The binder here covers two neighbouring patches on a rhodanese domain-containing protein from Pseudomonadota: a strand near the N-terminus, and a helix face mixing hydrophobic and positively charged side chains, with a loop alongside. The binder is a nanobody.

Target sequence: MSDKILHELSPTEVKAKMDAGEVVVIDVREPREYGAERIPGAFNFPLSTFDASALPTGGKPVILHCGVGKRSAMAAQKCFDGGAAEATHMAGGLGEWKQAGLPLIVTDPETGQPELKG

Starting nanobody: QVQLVESGGGMVQPGGSLRLSCAASGFSGRILFDSWVRRAPGKGPEWVSDIDDDGGDTYYADSVKGRFTISRDNAKNTLYLQMNSLKPEDTALYYCVKAHLESNRMRHSWGQGTQVTVSS

Predicted complex (target, then binder):
Amino acid sequence: MSDKILHELSPTEVKAKMDAGEVVVIDVREPREYGAERIPGAFNFPLSTFDASALPTGGKPVILHCGVGKRSAMAAQKCFDGGAAEATHMAGGLGEWKQAGLPLIVTDPETGQPELKG
Amino acid sequence: QVQLVESGGGMVQPGGSLRLSCAASGFSGRILFDSWVRRAPGKGPEWVSDIDDDGGDTYYADSVKGRFTISRDNAKNTLYLQMNSLKPEDTALYYCVKAHLESNRMRHSWGQGTQVTVSS
């Protein structure tokens, strides 16, 4: 029970792994949050309907993230409940990603057009 | 010294309401989220609800959706569970649980539990 491991990676570590094609990044925020702003290349798997058995592992390690690192820890717990011994999430979530100046897709609220920032 | 103290349980008739409280003190490390978990007689633990430690996002088991509301008061470091429209199958010992991270290990701290009994 107490042996479940939650690995934390910094936003720069996650960015490097994404650039290398080594991981799948899963955003567990709600669809309206994901649509408003998101990490390029991340997939949306909202915590509200999260099913650990349906995660798209694709033969690559999954990194979970949310806004600040709390909902992604809840998602990790759901993975543990489904039998996983380990899970990985991005420490500080999208908040720390933005503070690090990393690339972000943001939807312009007036035009509805996505644009890359950072 | 980590301590979680639940209160607010009792006996109530079907259709009634109760509000559970959980006062927390002595925590170190990084708090991730809070939960309510219940254990009915002769059964294993059943997850009821989660809330992040800032009170922003809540999540419920299907069996309690629409009837139970989790909340917290960060100033008092207290977790709540408002239980409405109670049914006999809600009879259980209710625990508050804090998930926290120590090094890379997710740990759970449990209170002693507060009994809720729903019977006519």

Numbering is sequential along each chain, not by an antibody scheme. At the start, the binder's CDR3 runs along the target strand at Lys4 to Glu8, CDR1 sits over Ala73, Met74 and Gln77 on the target helix, and CDR2 meets the target's Lys70, Arg71, Leu47 and Ser48. All structures and outcomes below come from a predictive model, and real binding may differ.

## Mutant 1: His108 to Asn

Changing His108 to Asn in the binder's CDR3 is predicted to be beneficial. Both side chains hydrogen bond to the target's Gln77, so the smaller amide may simply fit that job better. Nearby, the binder's Met106 shifts its packing from target Ala73 to Leu6, which could also contribute. This mutant becomes the incumbent, the best design so far and the base for the next mutation.

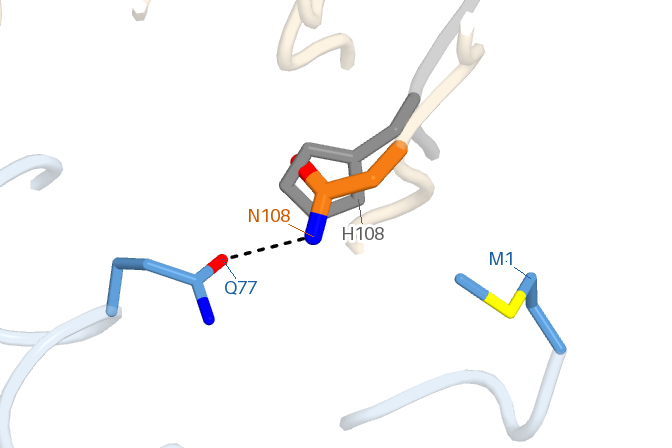
His108 to Asn near target Met1 and Gln77, with the old side chain gray, the new one orange and target residues blue. Dashes in these pictures mark polar contacts in a single prediction; the text follows the consensus of the predictions, so the two can differ.

## Mutant 2: Ser28 to Gly, His100 to Thr, Met106 to Leu

Ser28 to Gly in CDR1, with His100 to Thr and Met106 to Leu in CDR3, is predicted to be neutral. Positions 28 and 100 make no lasting target contact before or after. Leu106 keeps the backbone hydrogen bond to target Lys4 and the packing against Leu6 and Phe80, but loses Gln77. Leucine looks like a workable substitute, although opposing effects could be cancelling. The incumbent stays.

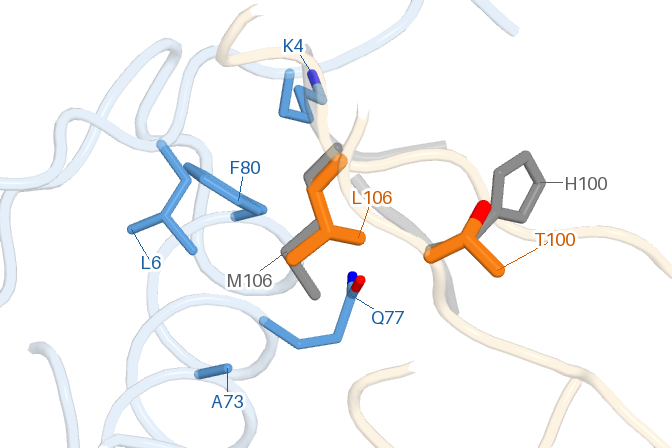
Met106 to Leu and His100 to Thr, with target Lys4, Leu6, Gln77 and Phe80.

## Mutant 3: Leu101 to Val

With Leu101 to Val in CDR3, the nanobody is predicted to bind more weakly. Leucine lies against Leu6 and Glu8 on the target strand, whereas the shorter valine only grazes Glu8. The backbone hydrogen bond between binder Asn104 and target Leu6 also disappears, suggesting that leucine's reach helps seat the loop.

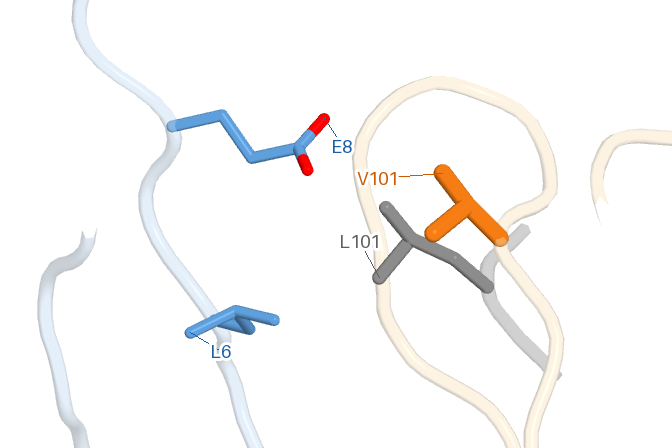
Leu101 to Val beside target Leu6 and Glu8.

## Mutant 4: Phe33 to Ile

Phe33 to Ile in CDR1 is predicted to be strongly deleterious. The ring covers Ala73, Met74 and Gln77 on the target helix, and without it the binder cannot be placed with confidence. A smaller, branched side chain probably cannot replace that broad, flat surface, even though it is hydrophobic too.

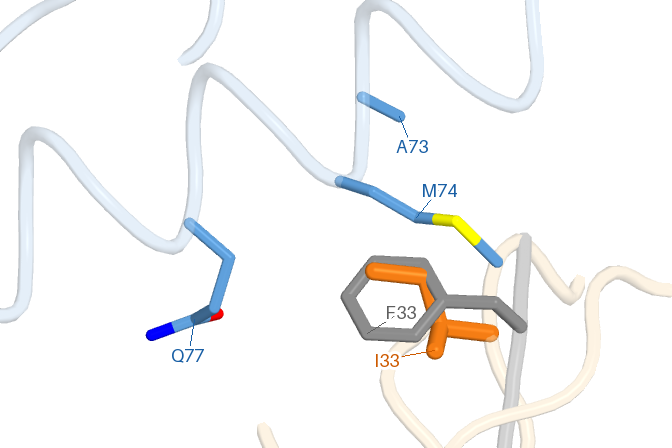
Phe33 to Ile with target Ala73, Met74 and Gln77.

## Mutant 5: Arg107 to Tyr

Mutating Arg107 to Tyr in CDR3 is predicted to diminish binding. In the incumbent, the arginine rests against the target's Asp3 and forms a salt bridge with it. Tyrosine touches target Ser2 instead, and that uncharged contact appears a poor trade for the ion pair.

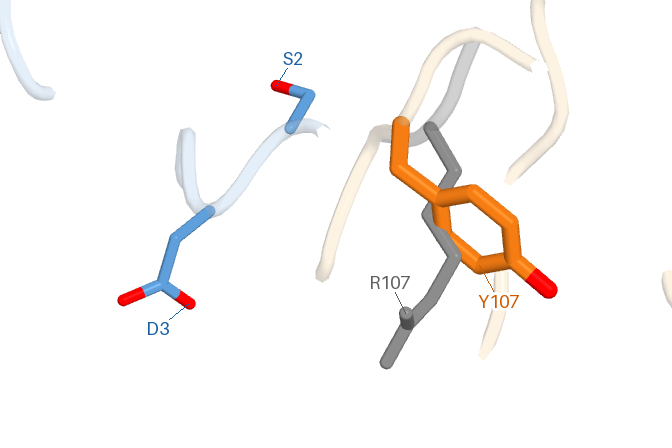
Arg107 to Tyr near target Ser2 and Asp3.

## Mutant 6: Met106 to Gln

The Met106 to Gln mutant is predicted to bind far more weakly. This CDR3 methionine nestles among target Leu6, Gln77 and Phe80 while its backbone bonds to Lys4. With glutamine, no reliable binding arrangement emerges. The two side chains are similar in length, so the likely problem is a polar amide in a largely hydrophobic spot.

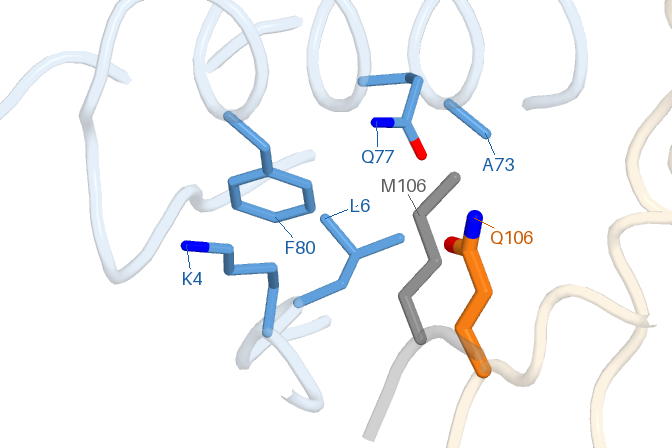
Met106 to Gln, laid onto the incumbent's pose, with target Lys4, Leu6, Gln77 and Phe80.

## Mutant 7: Asn104 to Leu

Asn104 to Leu, also in CDR3, is predicted to be deleterious. The main-chain hydrogen bond with target Leu6 survives, but the packing against target Ile5 is lost. Evidently a hydrophobic neighbour does not guarantee that a more hydrophobic side chain will pack against it. Asparagine may also suit the loop's shape better.

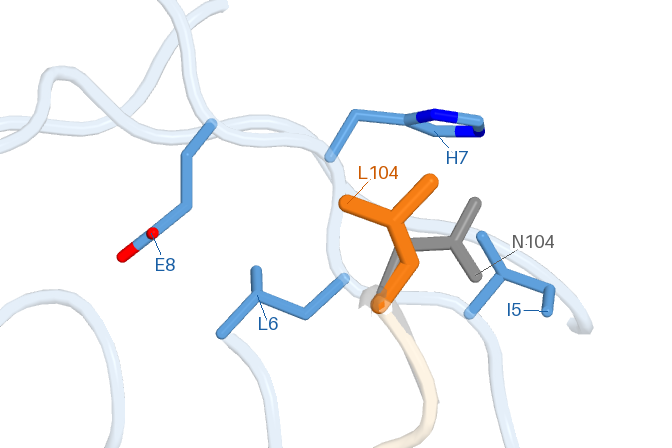
Asn104 to Leu alongside target Ile5, Leu6, His7 and Glu8.

## Mutant 8: Leu32 to Asp, Phe33 to Ile, Asp57 to Trp

Combining Leu32 to Asp and Phe33 to Ile in CDR1 with Asp57 to Trp in CDR2 is predicted to diminish binding sharply. The original CDR1 pair covers the target helix around Ala73, and Asp57 forms a salt bridge with target Arg71. The mutant has no dependable placement. Phe33 to Ile is damaging enough alone, so this says little about the other two mutations.

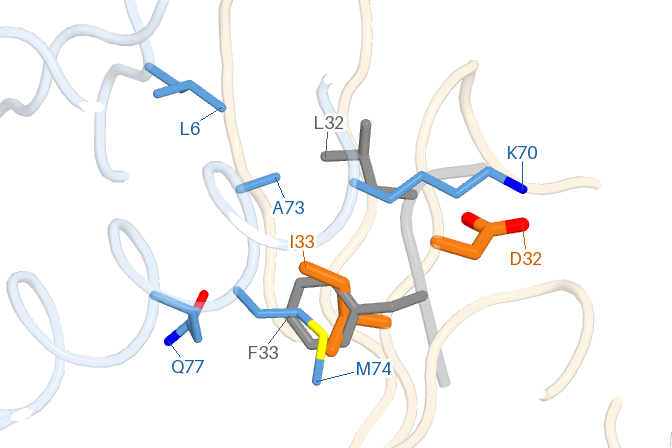
Phe33 to Ile and Leu32 to Asp, with target Leu6, Lys70, Ala73, Met74 and Gln77.

## Mutant 9: Met106 to Ile

Met106 to Ile is predicted to be highly deleterious. Where methionine fits against target Leu6, Gln77 and Phe80, isoleucine leaves the whole complex uncertain. Since leucine is tolerated in mutant 2, hydrophobicity alone seems insufficient. Isoleucine branches right beside the backbone, which may crowd the site or disturb the main-chain bond to target Lys4.

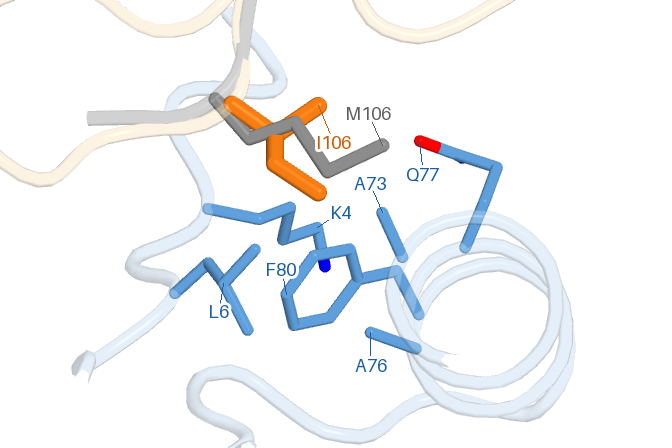
Met106 to Ile among target Lys4, Leu6, Ala73, Ala76, Gln77 and Phe80.

## Mutant 10: Ile51 to Val, Tyr59 to Phe, Arg105 to Gly

Much weaker binding is predicted for Ile51 to Val and Tyr59 to Phe in CDR2 together with Arg105 to Gly in CDR3. In the incumbent, Ile51 brushes target Met74, Tyr59 lies across target Leu47, Ser48, Arg71 and Met74, and Arg105 leans on target Ile5. The mutant cannot be positioned reliably. The missing hydroxyl or a floppier CDR3 could be responsible, but the mutations cannot be separated.

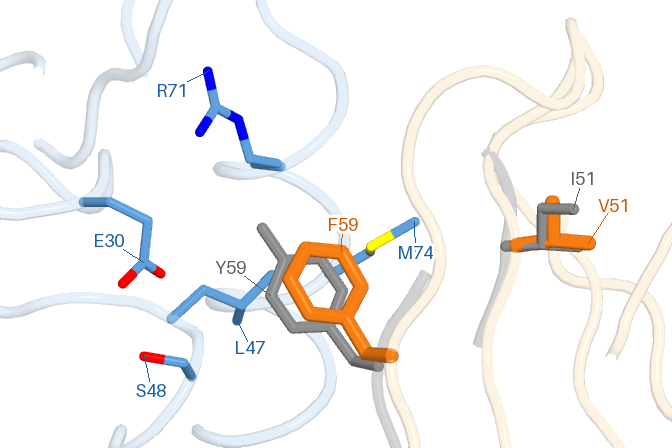
Tyr59 to Phe and Ile51 to Val, with target Glu30, Leu47, Ser48, Arg71 and Met74.

## Mutant 11: Ser28 to Gly, Ile31 to Asp, Met106 to Leu

Ser28 to Gly and Ile31 to Asp in CDR1, plus Met106 to Leu in CDR3, are together predicted to boost binding. Position 28 still has no regular partner, and Leu106 behaves as in mutant 2. Asp31 keeps the backbone hydrogen bond to target Lys70 and brings a negative charge near that lysine. Electrostatic attraction is a plausible explanation, but no new salt bridge appears and Asp31 is not tested alone. All three mutations pass into the new incumbent.

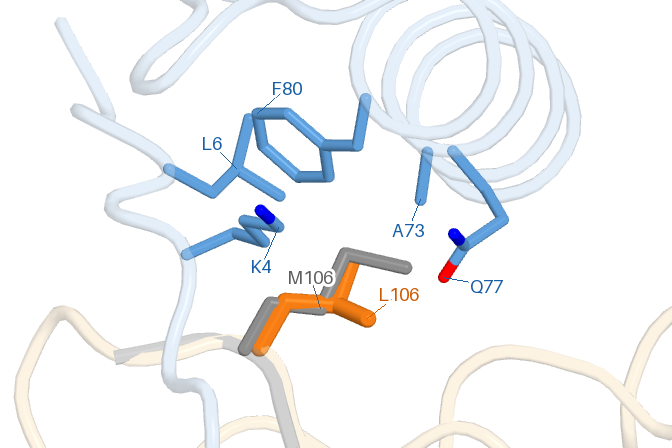
Met106 to Leu with target Lys4, Leu6, Ala73, Gln77 and Phe80.

## Mutant 12: Leu32 to Asp

On its own, Leu32 to Asp is predicted to be severely deleterious. This CDR1 leucine sits on the target's Ala73, and the aspartate version yields no trustworthy complex. Burying a carboxylate against a methyl group would strip away its water and offer nothing in return, which probably explains the result.

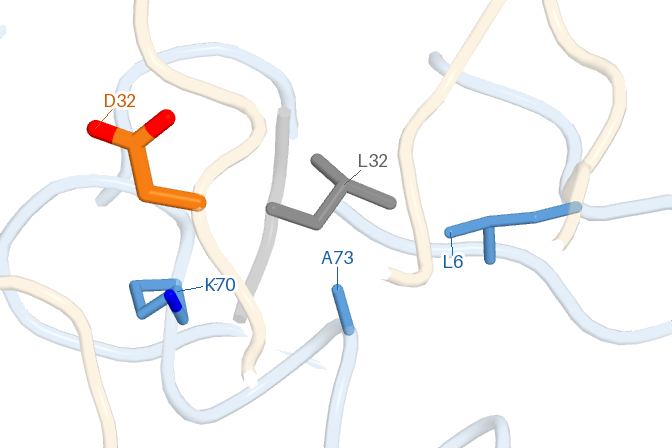
Leu32 to Asp near target Leu6, Lys70 and Ala73.

## Mutant 13: Thr58 to Ala

Thr58 to Ala in CDR2 leaves predicted binding essentially unchanged. Neither residue has a persistent target contact, although the binder's flanking Asp57 and Tyr59 both do. The side chain presumably points away from the interface, and the incumbent keeps its threonine.

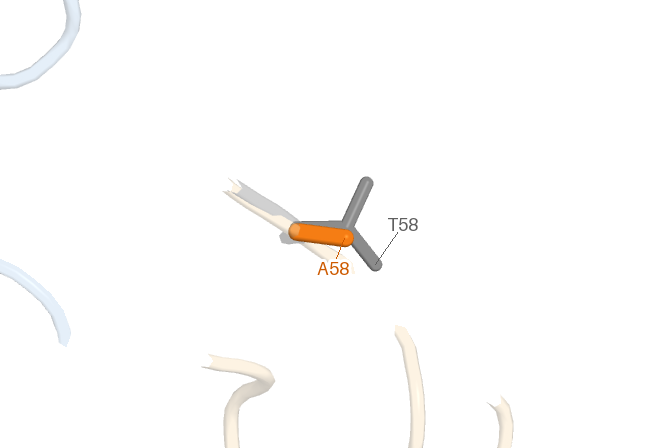
Thr58 to Ala, with no target residue close enough to draw.

## Mutant 14: His100 to Thr

Carrying His100 to Thr in CDR3, the nanobody is predicted to bind more tightly. Neither side chain steadily touches the target, so the contacts do not explain the gain. An effect on loop shape beside the binder's Leu101 is possible. The same mutation is part of the neutral mutant 2, so its value may depend on its company. This is the new incumbent.

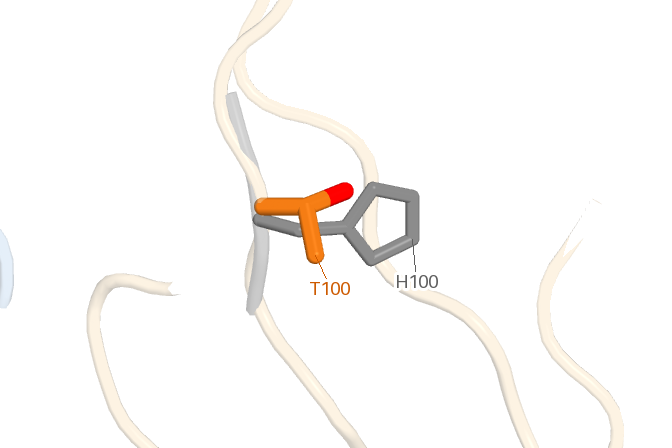
His100 to Thr, with no target residue in drawing range.

## Mutant 15: Asp34 to Met

Asp34 to Met in CDR1 is predicted to be deleterious. Neither residue engages the target directly, but the arrangement around target Lys70 changes: binder Asp54 gains a salt bridge to it, while binder Asp31 loses its backbone hydrogen bond. Asp34 may help hold CDR1 in shape, and the extra ion pair apparently does not compensate.

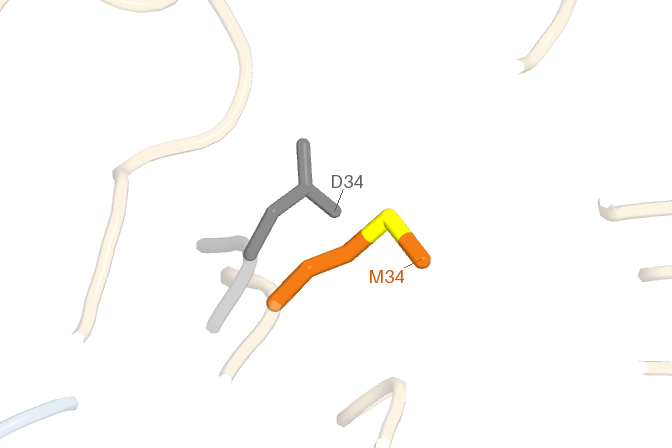
Asp34 to Met, with no target residue near enough to show.

## Mutant 16: Asp53 to Met

Changing Asp53 to Met in CDR2 is predicted to diminish binding greatly. Aspartate both presses against target Lys70 and pairs with its charge, while methionine finds no stable contact. Other acidic binder residues are nearby, yet they seem unable to stand in for this particular salt bridge.

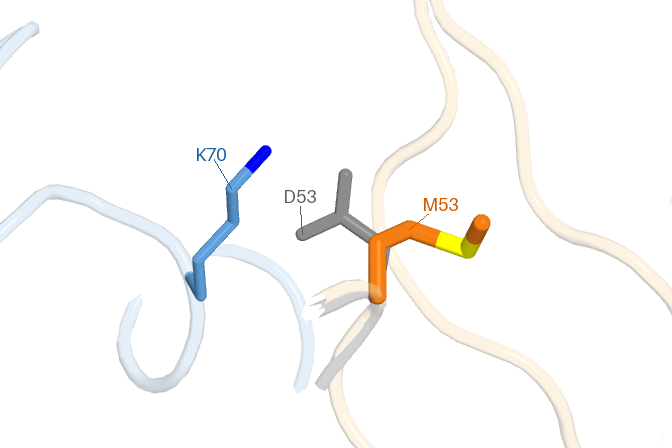
Asp53 to Met beside target Lys70.

## Mutant 17: Asp50 to Val

The CDR2 mutation Asp50 to Val is predicted to be strongly deleterious. Valine still touches target Met74, and the binder's framework Trp47 even gains packing with target Met74 and Gln77 and a hydrogen bond to Asp81. However, binder Asp31 loses its bond to target Lys70, binder Tyr59 leaves target Met74, and binder Leu106 leaves target Leu6. Losses in all three CDRs suggest that the nanobody shifts into a poorer fit.

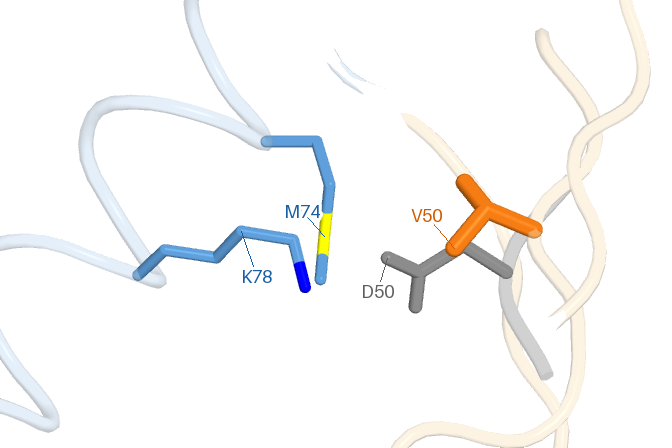
Asp50 to Val with target Met74 and Lys78.

## Mutant 18: Arg107 to Tyr

Arg107 to Tyr, now made in the current incumbent, is again predicted to weaken binding. Tyrosine only skims target Asp3, where arginine had packing and a salt bridge. The binder's Arg105 picks up a salt bridge to Asp3, but that seems not to cover the loss. Both backgrounds favor arginine here.

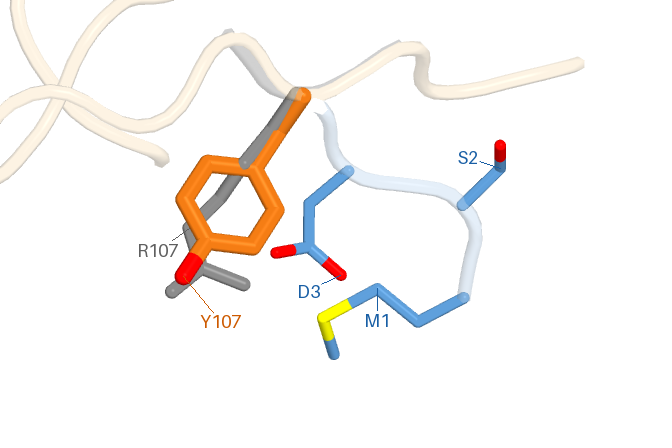
Arg107 to Tyr near target Met1, Ser2 and Asp3.

## Mutant 19: Arg30 to Ile

With Arg30 to Ile in CDR1, the design is predicted to bind more weakly. Arginine forms a salt bridge with target Glu8 but also sits near the like charge of target Lys70. Isoleucine does neither, and binder Asp52 and Tyr59 lose their packing against target Lys70 and Arg71 respectively. The salt bridge appears to be worth more than the repulsion costs.

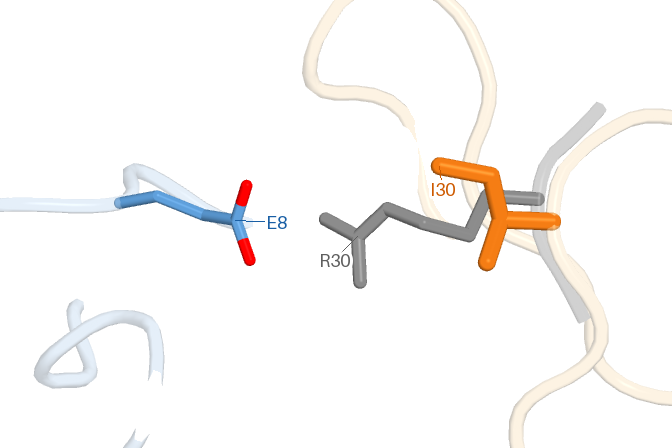
Arg30 to Ile beside target Glu8.

## What this target wants

The best design overall is mutant 14, which is predicted to bind far more tightly than the starting nanobody and has a confidently modelled interface. It carries Ser28 to Gly, Ile31 to Asp, His100 to Thr, Met106 to Leu and His108 to Asn.

Final nanobody: QVQLVESGGGMVQPGGSLRLSCAASGFGGRDLFDSWVRRAPGKGPEWVSDIDDDGGDTYYADSVKGRFTISRDNAKNTLYLQMNSLKPEDTALYYCVKATLESNRLRNSWGQGTQVTVSS

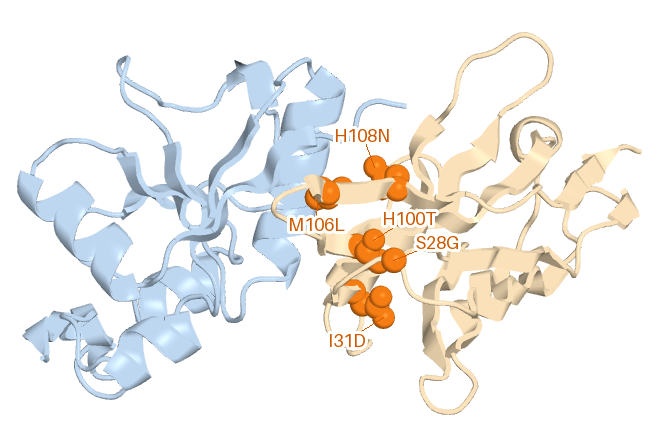
The whole final complex, with the target pale blue, the binder pale orange and side chains that differ from the start as orange spheres.

On the target helix, the predictions favor a hydrophobic centre: leucine at binder position 32 and an aromatic ring at 33, covering target Ala73 and Met74. Beside it they favor acidic residues facing target Lys70 and Arg71, most clearly binder Asp53. The binder's Asp31, Asp57 and Tyr59 also suit this region, though they are only changed in combinations.

Along the target strand, the favored CDR3 pairs its backbone with target Lys4 and Leu6. It has leucine at 101, asparagine at 104, and methionine or leucine at 106, with Asn108 reaching over to target Gln77. Binder Arg30 and Arg107 supply positive partners for target Glu8 and Asp3.

The predictions argue against a charge at binder position 32, smaller side chains at 33 or 101, a polar or beta-branched residue at 106, and trading salt bridges for uncharged bulk. They also disfavor the hydrophobic replacements tried for binder Asp34 and Asp50, where new contacts come at the expense of established ones.